# Fitting a nanobody to a bacterial FCD domain-containing protein

The binder covers a mostly helical surface on a bacterial FCD domain-containing protein, where greasy side chains lie among charged and polar ones. All structures and outcomes here come from prediction, not experiment.

Target: MVQHSGLTQERWSSFSLLHQILMIGNEMNRAKKLFSPLDKTGLIFCYERVIYLTDLTVKSNPMRGLRKELLRWRDLVAEEYINLMSAEAIMPDINRHLKIFKSLLLLNPESAGQIPYLIKS

Starting nanobody: QVQLVESGGGLVQPGGSLRLSCAASGSISSLFLVGWYRQAPGEQRESVASMLSTGSLYYADSVKGRFTISRDNAKNTVALQMNSLKPEDTAVYYCHAITNRRGDYDQYWGQGTQVTVSS

In silico complex, binder last:
């Protein structure tokens, strides 16, 4: 069971933006592994964690342009999360997950360097 | 809790080499990222090299081709091989680690080891 335990805003703000992106990316990488065999409950927990960490990241980084990009990215994850929670849920799509994951990593040149390691076709 | 202990710093002439080592102990099964930072007097601490748990490597542009990060999982050590050293590499070098316990991230720093490149 995924926990939203003692990771506070204060502790999260102590990480660099690059590390915050990489750590959120790590959660998206974990979620990737839950598509086959499908673990719907696990995916729900991962997306809740990703949204939580993204919200901490938005609060840590007051830069207007970055904040806008992070909130837009958050909306993409939230759409997938809402689909999983729906009674008429469409089967989760790994390819859409990977596109969303890639767009996070592209926010920074150093995190973009992870794309070949984490997102292979 | 993770403890990080650096070794291998010292004084070296320009063009010389040094090998830094970082011994990690404690709850090391949760390591997400390990790496090296440096800080010169009056400057901000900067990332030099890092290794993610995926095996992916990062190097600062100023050290590419000269520095190599490596890991010995059997000994729980991370090394930084520094070749073709320049006076600009003079700094305190810090071992750094990030842990991940089911989305609960934390970070740890070593005490630092001085590297001085001087003629």

Numbering runs sequentially along each chain rather than by an antibody scheme. Each candidate is built from the working design, the best so far, and compared with it. Its replacements carry forward only where stated.

## The CDR2 and CDR3 loops

Problem: Does Y58N+Q107V improve predicted binding?

Solution: No, it declines sharply, and no reliable pose emerges. Binder Tyr58 lay against target Glu110, while Gln107 hydrogen-bonded to target Ser14 and touched Phe15. Valine's side chain cannot make such bonds, though either replacement could be responsible.

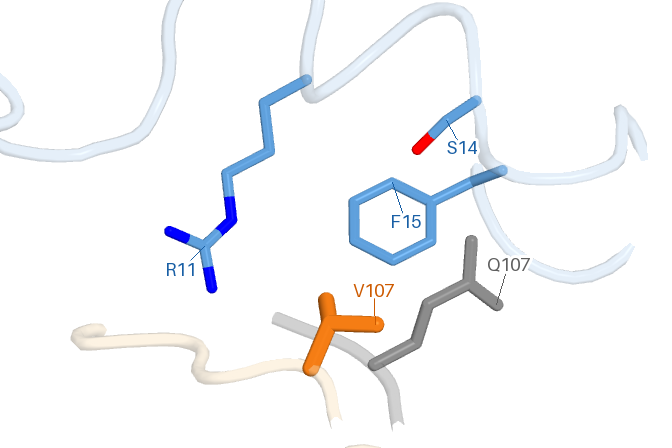
Q107V beside target Arg11, Ser14 and Phe15, with the old side chain gray, the new orange and target residues blue. Here and below, any dashes link polar atoms that lie close in one sampled model; the text goes by what most predictions agree on, which may be fewer bonds.

Problem: Is Y58N+R102G+G103D predicted to bind less well?

Solution: No, it binds better and becomes the working design. Asn58 keeps the contact with target Glu110, Gly102's backbone bonds to target Arg30, and Asp103 forms a salt bridge with target Arg49, despite nearby Glu27. Trading positive charge for negative plausibly suits these arginines. Since Asn58 is tolerated here, the earlier loss points toward Val107.

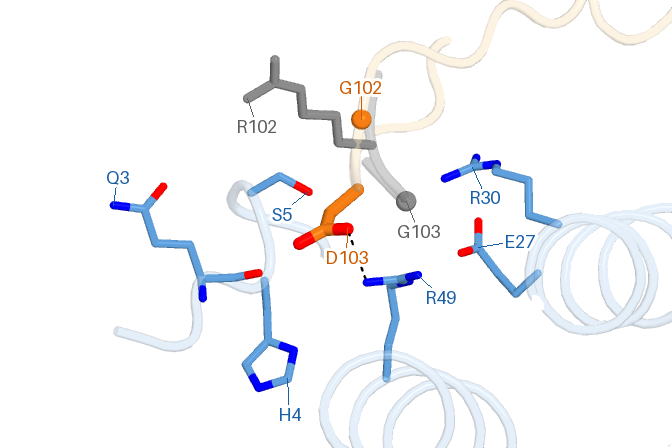
R102G+G103D near target Glu27, Arg30 and Arg49.

Problem: The budget covers only predicted improvements. Does T54L+S56H qualify?

Solution: It doesn't; modelled binding drops steeply. Binder Thr54 rested on target Tyr117 and Leu118, whereas leucine only grazes Leu118. His56 keeps serine's bond to target Gln114, but binder Leu52 loses target Leu22. Larger residues may sit poorly in this part of CDR2.

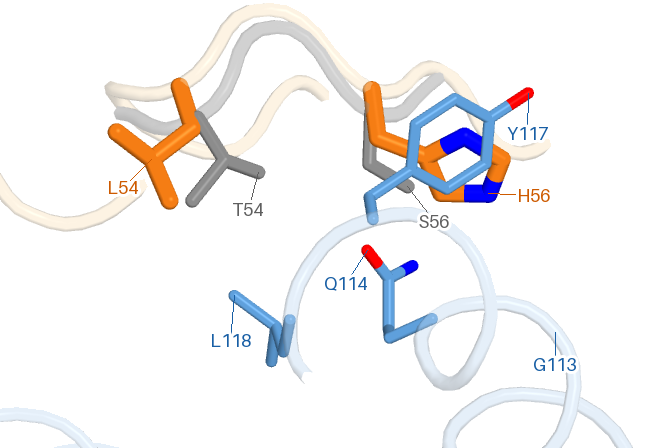
T54L+S56H near target Gln114, Tyr117 and Leu118.

Problem: Which way does predicted affinity move with L57T+N58I?

Solution: It stays put. Thr57 only brushes target Gln114, while Ile58 extends from target Glu110 to Leu18 and Gln114. The extra packing brings no evident benefit.

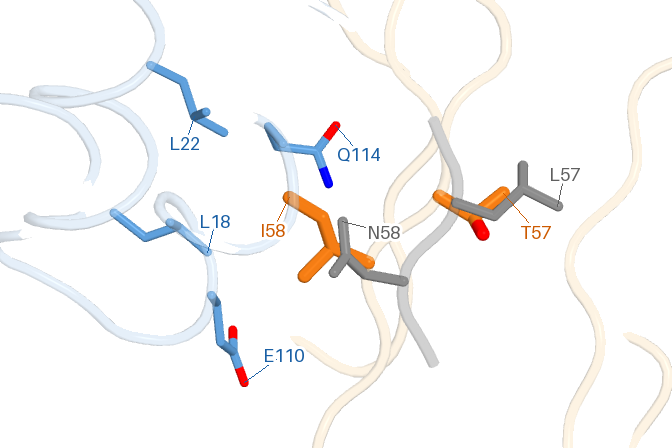
L57T+N58I near target Leu18, Glu110 and Gln114.

Problem: Claim: N58Y+T99S+N100D is a better predicted binder. Agree or disagree?

Solution: Disagree; it is far worse. Tyr58 adds hydrogen bonds to target Glu110 and Gln114, Asp100 pairs with target Arg30, and position 99 stays out of contact. Binder Ser56, Ile98 and Asp103 lose packing, but the contacts do not clearly explain so large a drop.

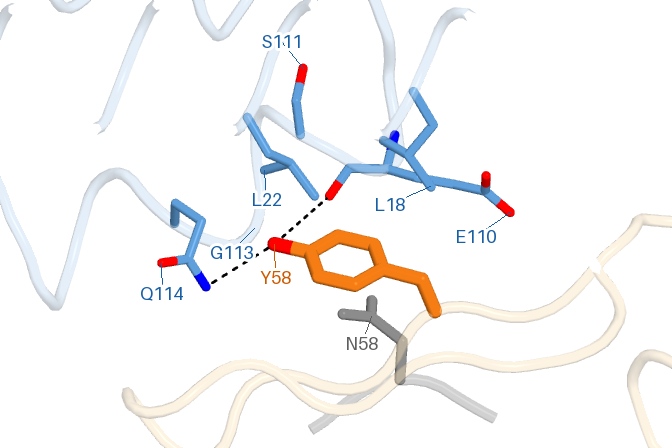
N58Y near target Leu18, Leu22, Glu110 and Gln114.

## CDR3 and the target's arginines

Problem: Does L57T+D106Y improve predicted binding?

Solution: Yes, and it becomes the working design. Binder position 106 exchanges a salt bridge with target Arg11 for packing against it, as aromatic rings often do with arginine. Thr57 makes no lasting contact. Binder Asp103 gains a backbone bond to target Arg49, while Asn100 loses its hydrogen bonds. Tyr106 is the likelier contributor, though it is not tested alone.

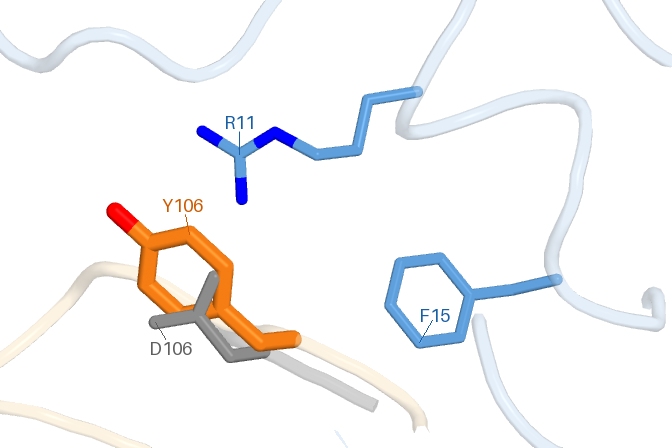
D106Y beside target Arg11 and Phe15.

Problem: Is S56G+Q107R predicted to bind less well?

Solution: Yes, much less well. Glycine gives up serine's bond to target Gln114 and most of its contact with Tyr117. Arg107 still reaches target Phe15 and the Ser14 backbone, but loses the bond to the Ser14 side chain. Either loss could matter.

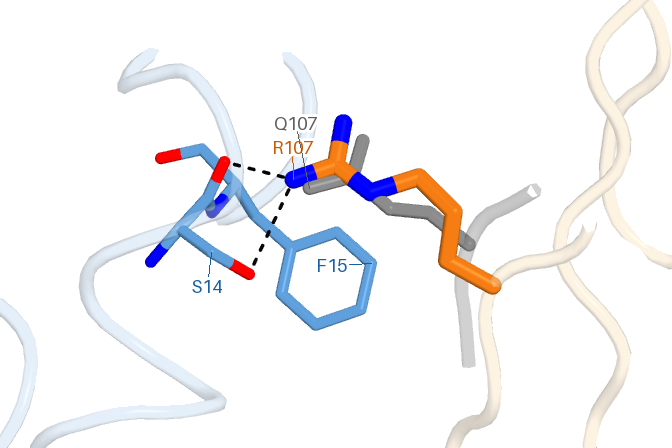
Q107R beside target Ser14 and Phe15.

Problem: Does N58I+N100D earn a place in the budget?

Solution: It doesn't; predicted binding is flat. Ile58 again broadens its packing. Asp100 bonds to target Asn26 and pairs with Arg30, but sits near the like-charged Glu27, and binder Asp103 loses its salt bridge. Gains and losses may cancel.

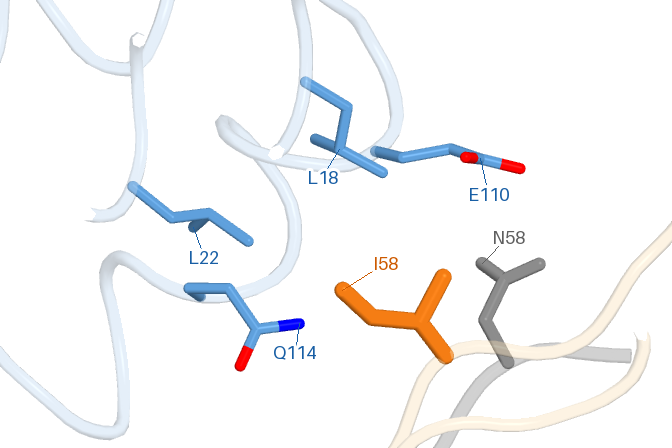
N58I near target Leu18, Glu110 and Gln114.

Problem: Where does computed affinity go with D103E+Y106I?

Solution: Steeply downward. The longer Glu103 keeps the salt bridge to target Arg49 but loses the backbone bond. Ile106 leaves target Arg11 and only skims Phe15. Keeping the charge at 103 and a hydrophobic residue at 106 is apparently not enough.

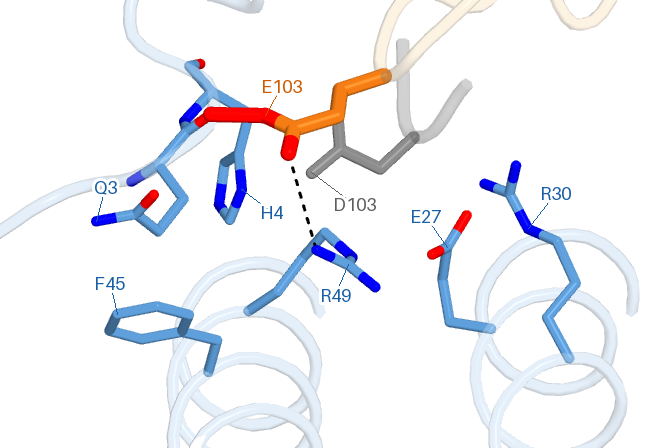
D103E near target His4, Glu27 and Arg49.

## The aromatic residues of CDR3 and their CDR2 partners

Problem: Claim: T54N+Y105L binds better in the model. Agree or disagree?

Solution: Disagree; it fares far worse, with no dependable pose. Binder Tyr105 lay against target Met23 and Glu27, hydrogen-bonding to Arg11, Met23, Asn26 and Glu27. Leucine has neither its ring nor its hydroxyl. Thr54, which bonded to target Gln114, also changes, so the blame is unresolved.

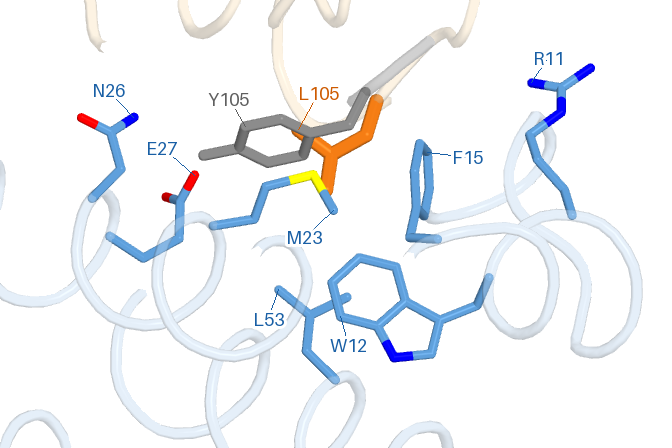
Y105L among target Met23, Asn26 and Glu27.

Problem: Does N58Y+Y106D improve predicted binding?

Solution: No, it declines. Tyr58 touches target Glu110 as asparagine did, and Asp106 restores the salt bridge to target Arg11 in place of ring packing. This fits a preference for tyrosine at 106, although Tyr58 may share the cost.

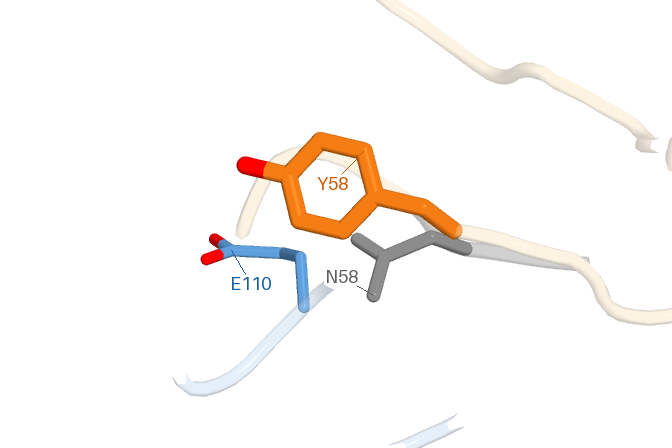
N58Y beside target Glu110.

Problem: Is T54S+Y105F expected to bind less well?

Solution: Yes, far less well, and its placement is uncertain. Each replacement removes very little: a methyl from binder Thr54, which lay against target Tyr117, and the hydroxyl from Tyr105. The hydroxyl's bonding looks important, but the methyl cannot be ruled out.

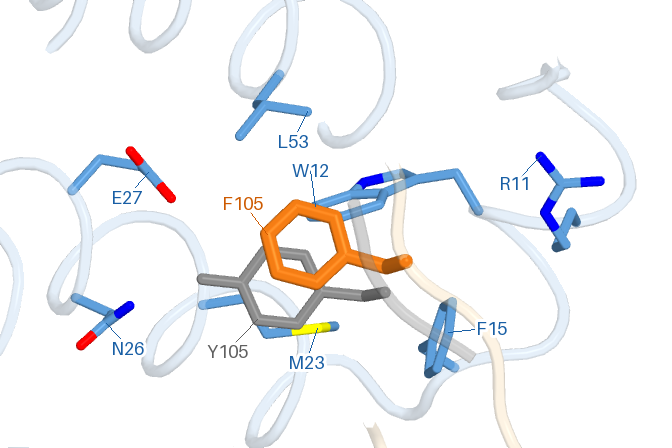
Y105F among target Met23, Asn26 and Glu27.

Problem: Does S56T+D104L+Y105H qualify as a predicted improvement?

Solution: It doesn't; modelled binding falls sharply, leaving no trustworthy pose. Leucine cannot keep Asp104's salt bridge to target Arg11, histidine is shorter than tyrosine, and threonine adds a branch beside target Gln114. Any of these could contribute.

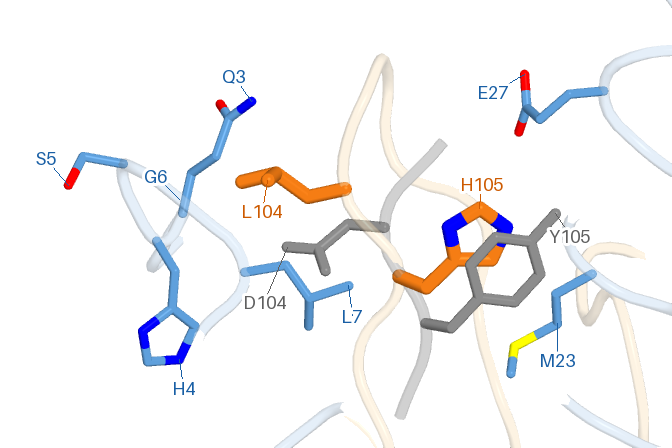
D104L+Y105H near target Leu7, Met23 and Glu27.

Problem: Which way does predicted affinity move with T54Y+I98L+Y105Q?

Solution: Far downward, with no convincing pose. Glutamine can hydrogen-bond but lacks the ring that lay on target Met23. The candidate also enlarges position 54 and reshapes binder Ile98, which touched target Phe15 and His19, so the causes are entangled.

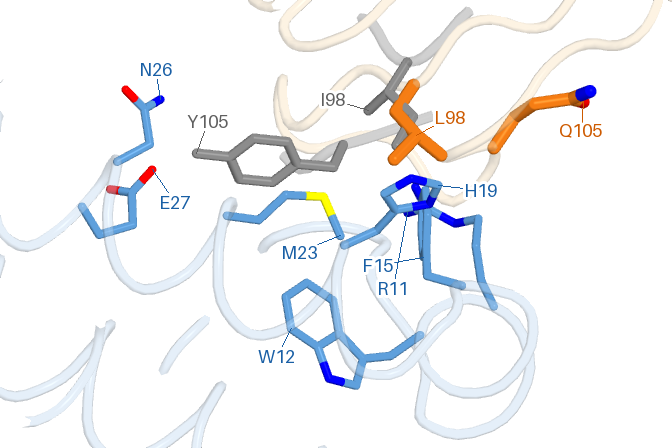
I98L+Y105Q, laid onto the earlier design's pose, near target Phe15, His19, Met23 and Glu27.

## CDR1 and the neighbouring loops

Problem: Claim: L33D+S56R is a better predicted binder. Agree or disagree?

Solution: Disagree; it is much worse. Asp33 gains a bond to target His19 but puts charge where leucine grazed target Leu22. Arg56 keeps touching target Tyr117 yet loses the Gln114 bond, and binder Asn58 leaves target Glu110. The new charges may suit these sites poorly.

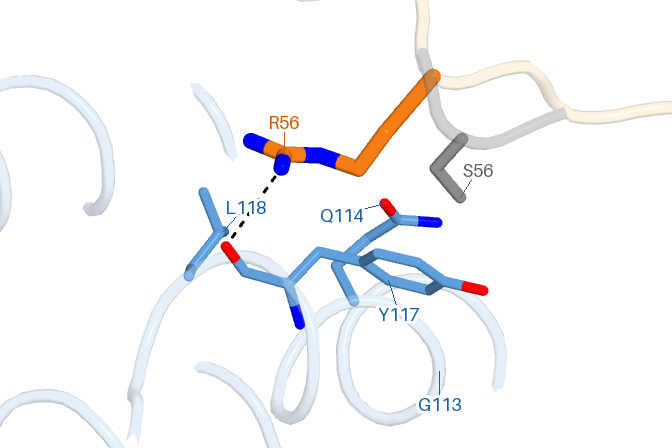
S56R near target Gln114, Tyr117 and Leu118.

Problem: Does T54V+Y105L improve predicted binding?

Solution: No, it declines steeply, and the pose is unreliable. Valine matches threonine's shape but has no hydroxyl for target Gln114, while Leu105 again removes tyrosine's ring and polar tip. Neither effect is isolated.

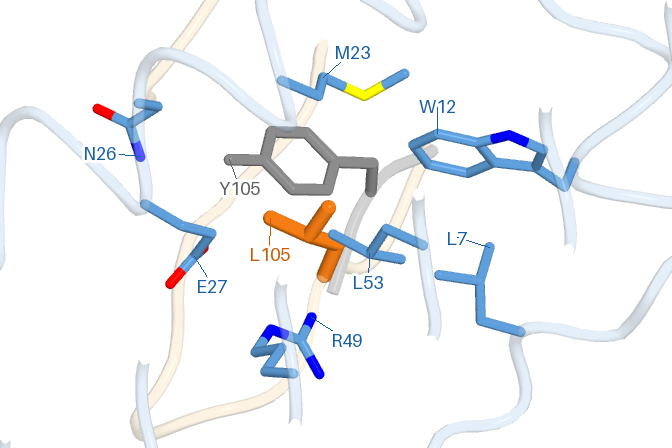
Y105L near target Trp12, Met23, Asn26 and Glu27.

Problem: Is N58I+T99R+N100D predicted to bind less well?

Solution: No, about as well. Arg99 makes no stable contact, and Ile58 again reaches target Leu18. Asp100 pairs with target Arg30 while binder Asp103 loses its salt bridge to target Arg49, repeating the trade seen with N58I+N100D.

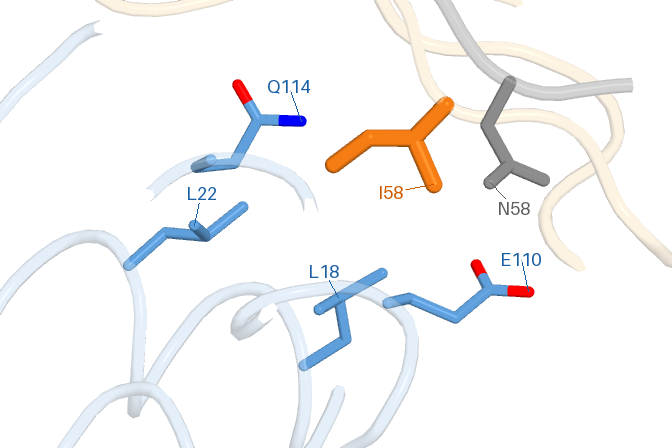
N58I near target Leu18, Glu110 and Gln114.

Problem: Does F32H+N100R deserve the budget?

Solution: It doesn't; predicted binding drops sharply, and no credible pose remains. Binder Phe32 covered target Leu22, Met23 and Asn26, a largely greasy patch that may suit polar histidine less. Arg100 could also be repelled by target Arg30.

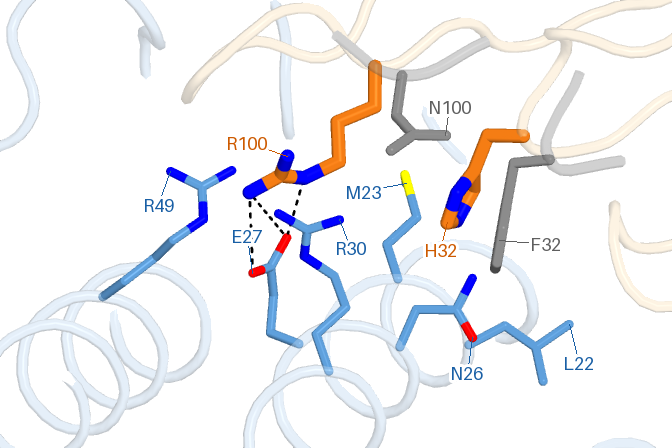
F32H+N100R near target Leu22, Met23, Asn26 and Arg30.

## What this target wants

The best design overall carries L57T+Y58N+R102G+G103D+D106Y. It is predicted to bind better than the start, with a confidently modelled interface.

Final nanobody: QVQLVESGGGLVQPGGSLRLSCAASGSISSLFLVGWYRQAPGEQRESVASMLSTGSTNYADSVKGRFTISRDNAKNTVALQMNSLKPEDTAVYYCHAITNRGDDYYQYWGQGTQVTVSS

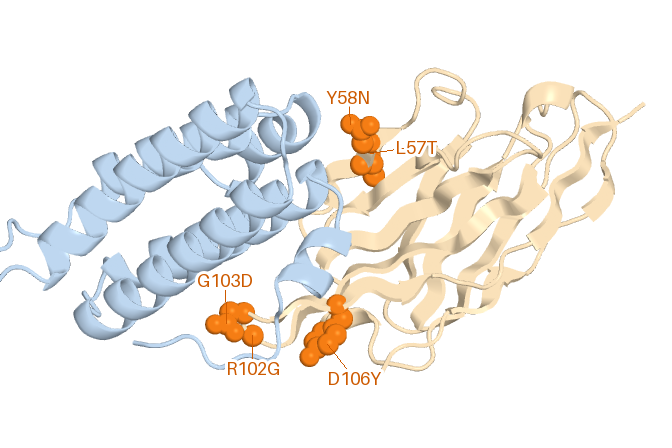
The final complex, with the target pale blue, the binder pale orange and side chains that differ from the start as orange spheres.

In CDR3, the predictions favor glycine at 102 beside target Arg30, aspartates at 103 and 104 for Arg49 and Arg11, and tyrosine at 106 against Arg11. They also favor keeping Tyr105, with its ring and hydroxyl, among target Met23, Asn26 and Glu27, and Gln107 bonded to target Ser14.

Binder Phe32, Leu52 and Ile98 supply hydrophobic cover for target Leu22, Met23 and Phe15. Small hydroxyl-bearing residues, Thr54 and Ser56, suit target Gln114 and Tyr117. Position 58 appears to accept asparagine or isoleucine.

The predictions argue against replacing Tyr105, adding bulk at 54 or 56, and counting on extra contacts alone to improve a design. Because replacements always come in groups, each positional preference remains an inference.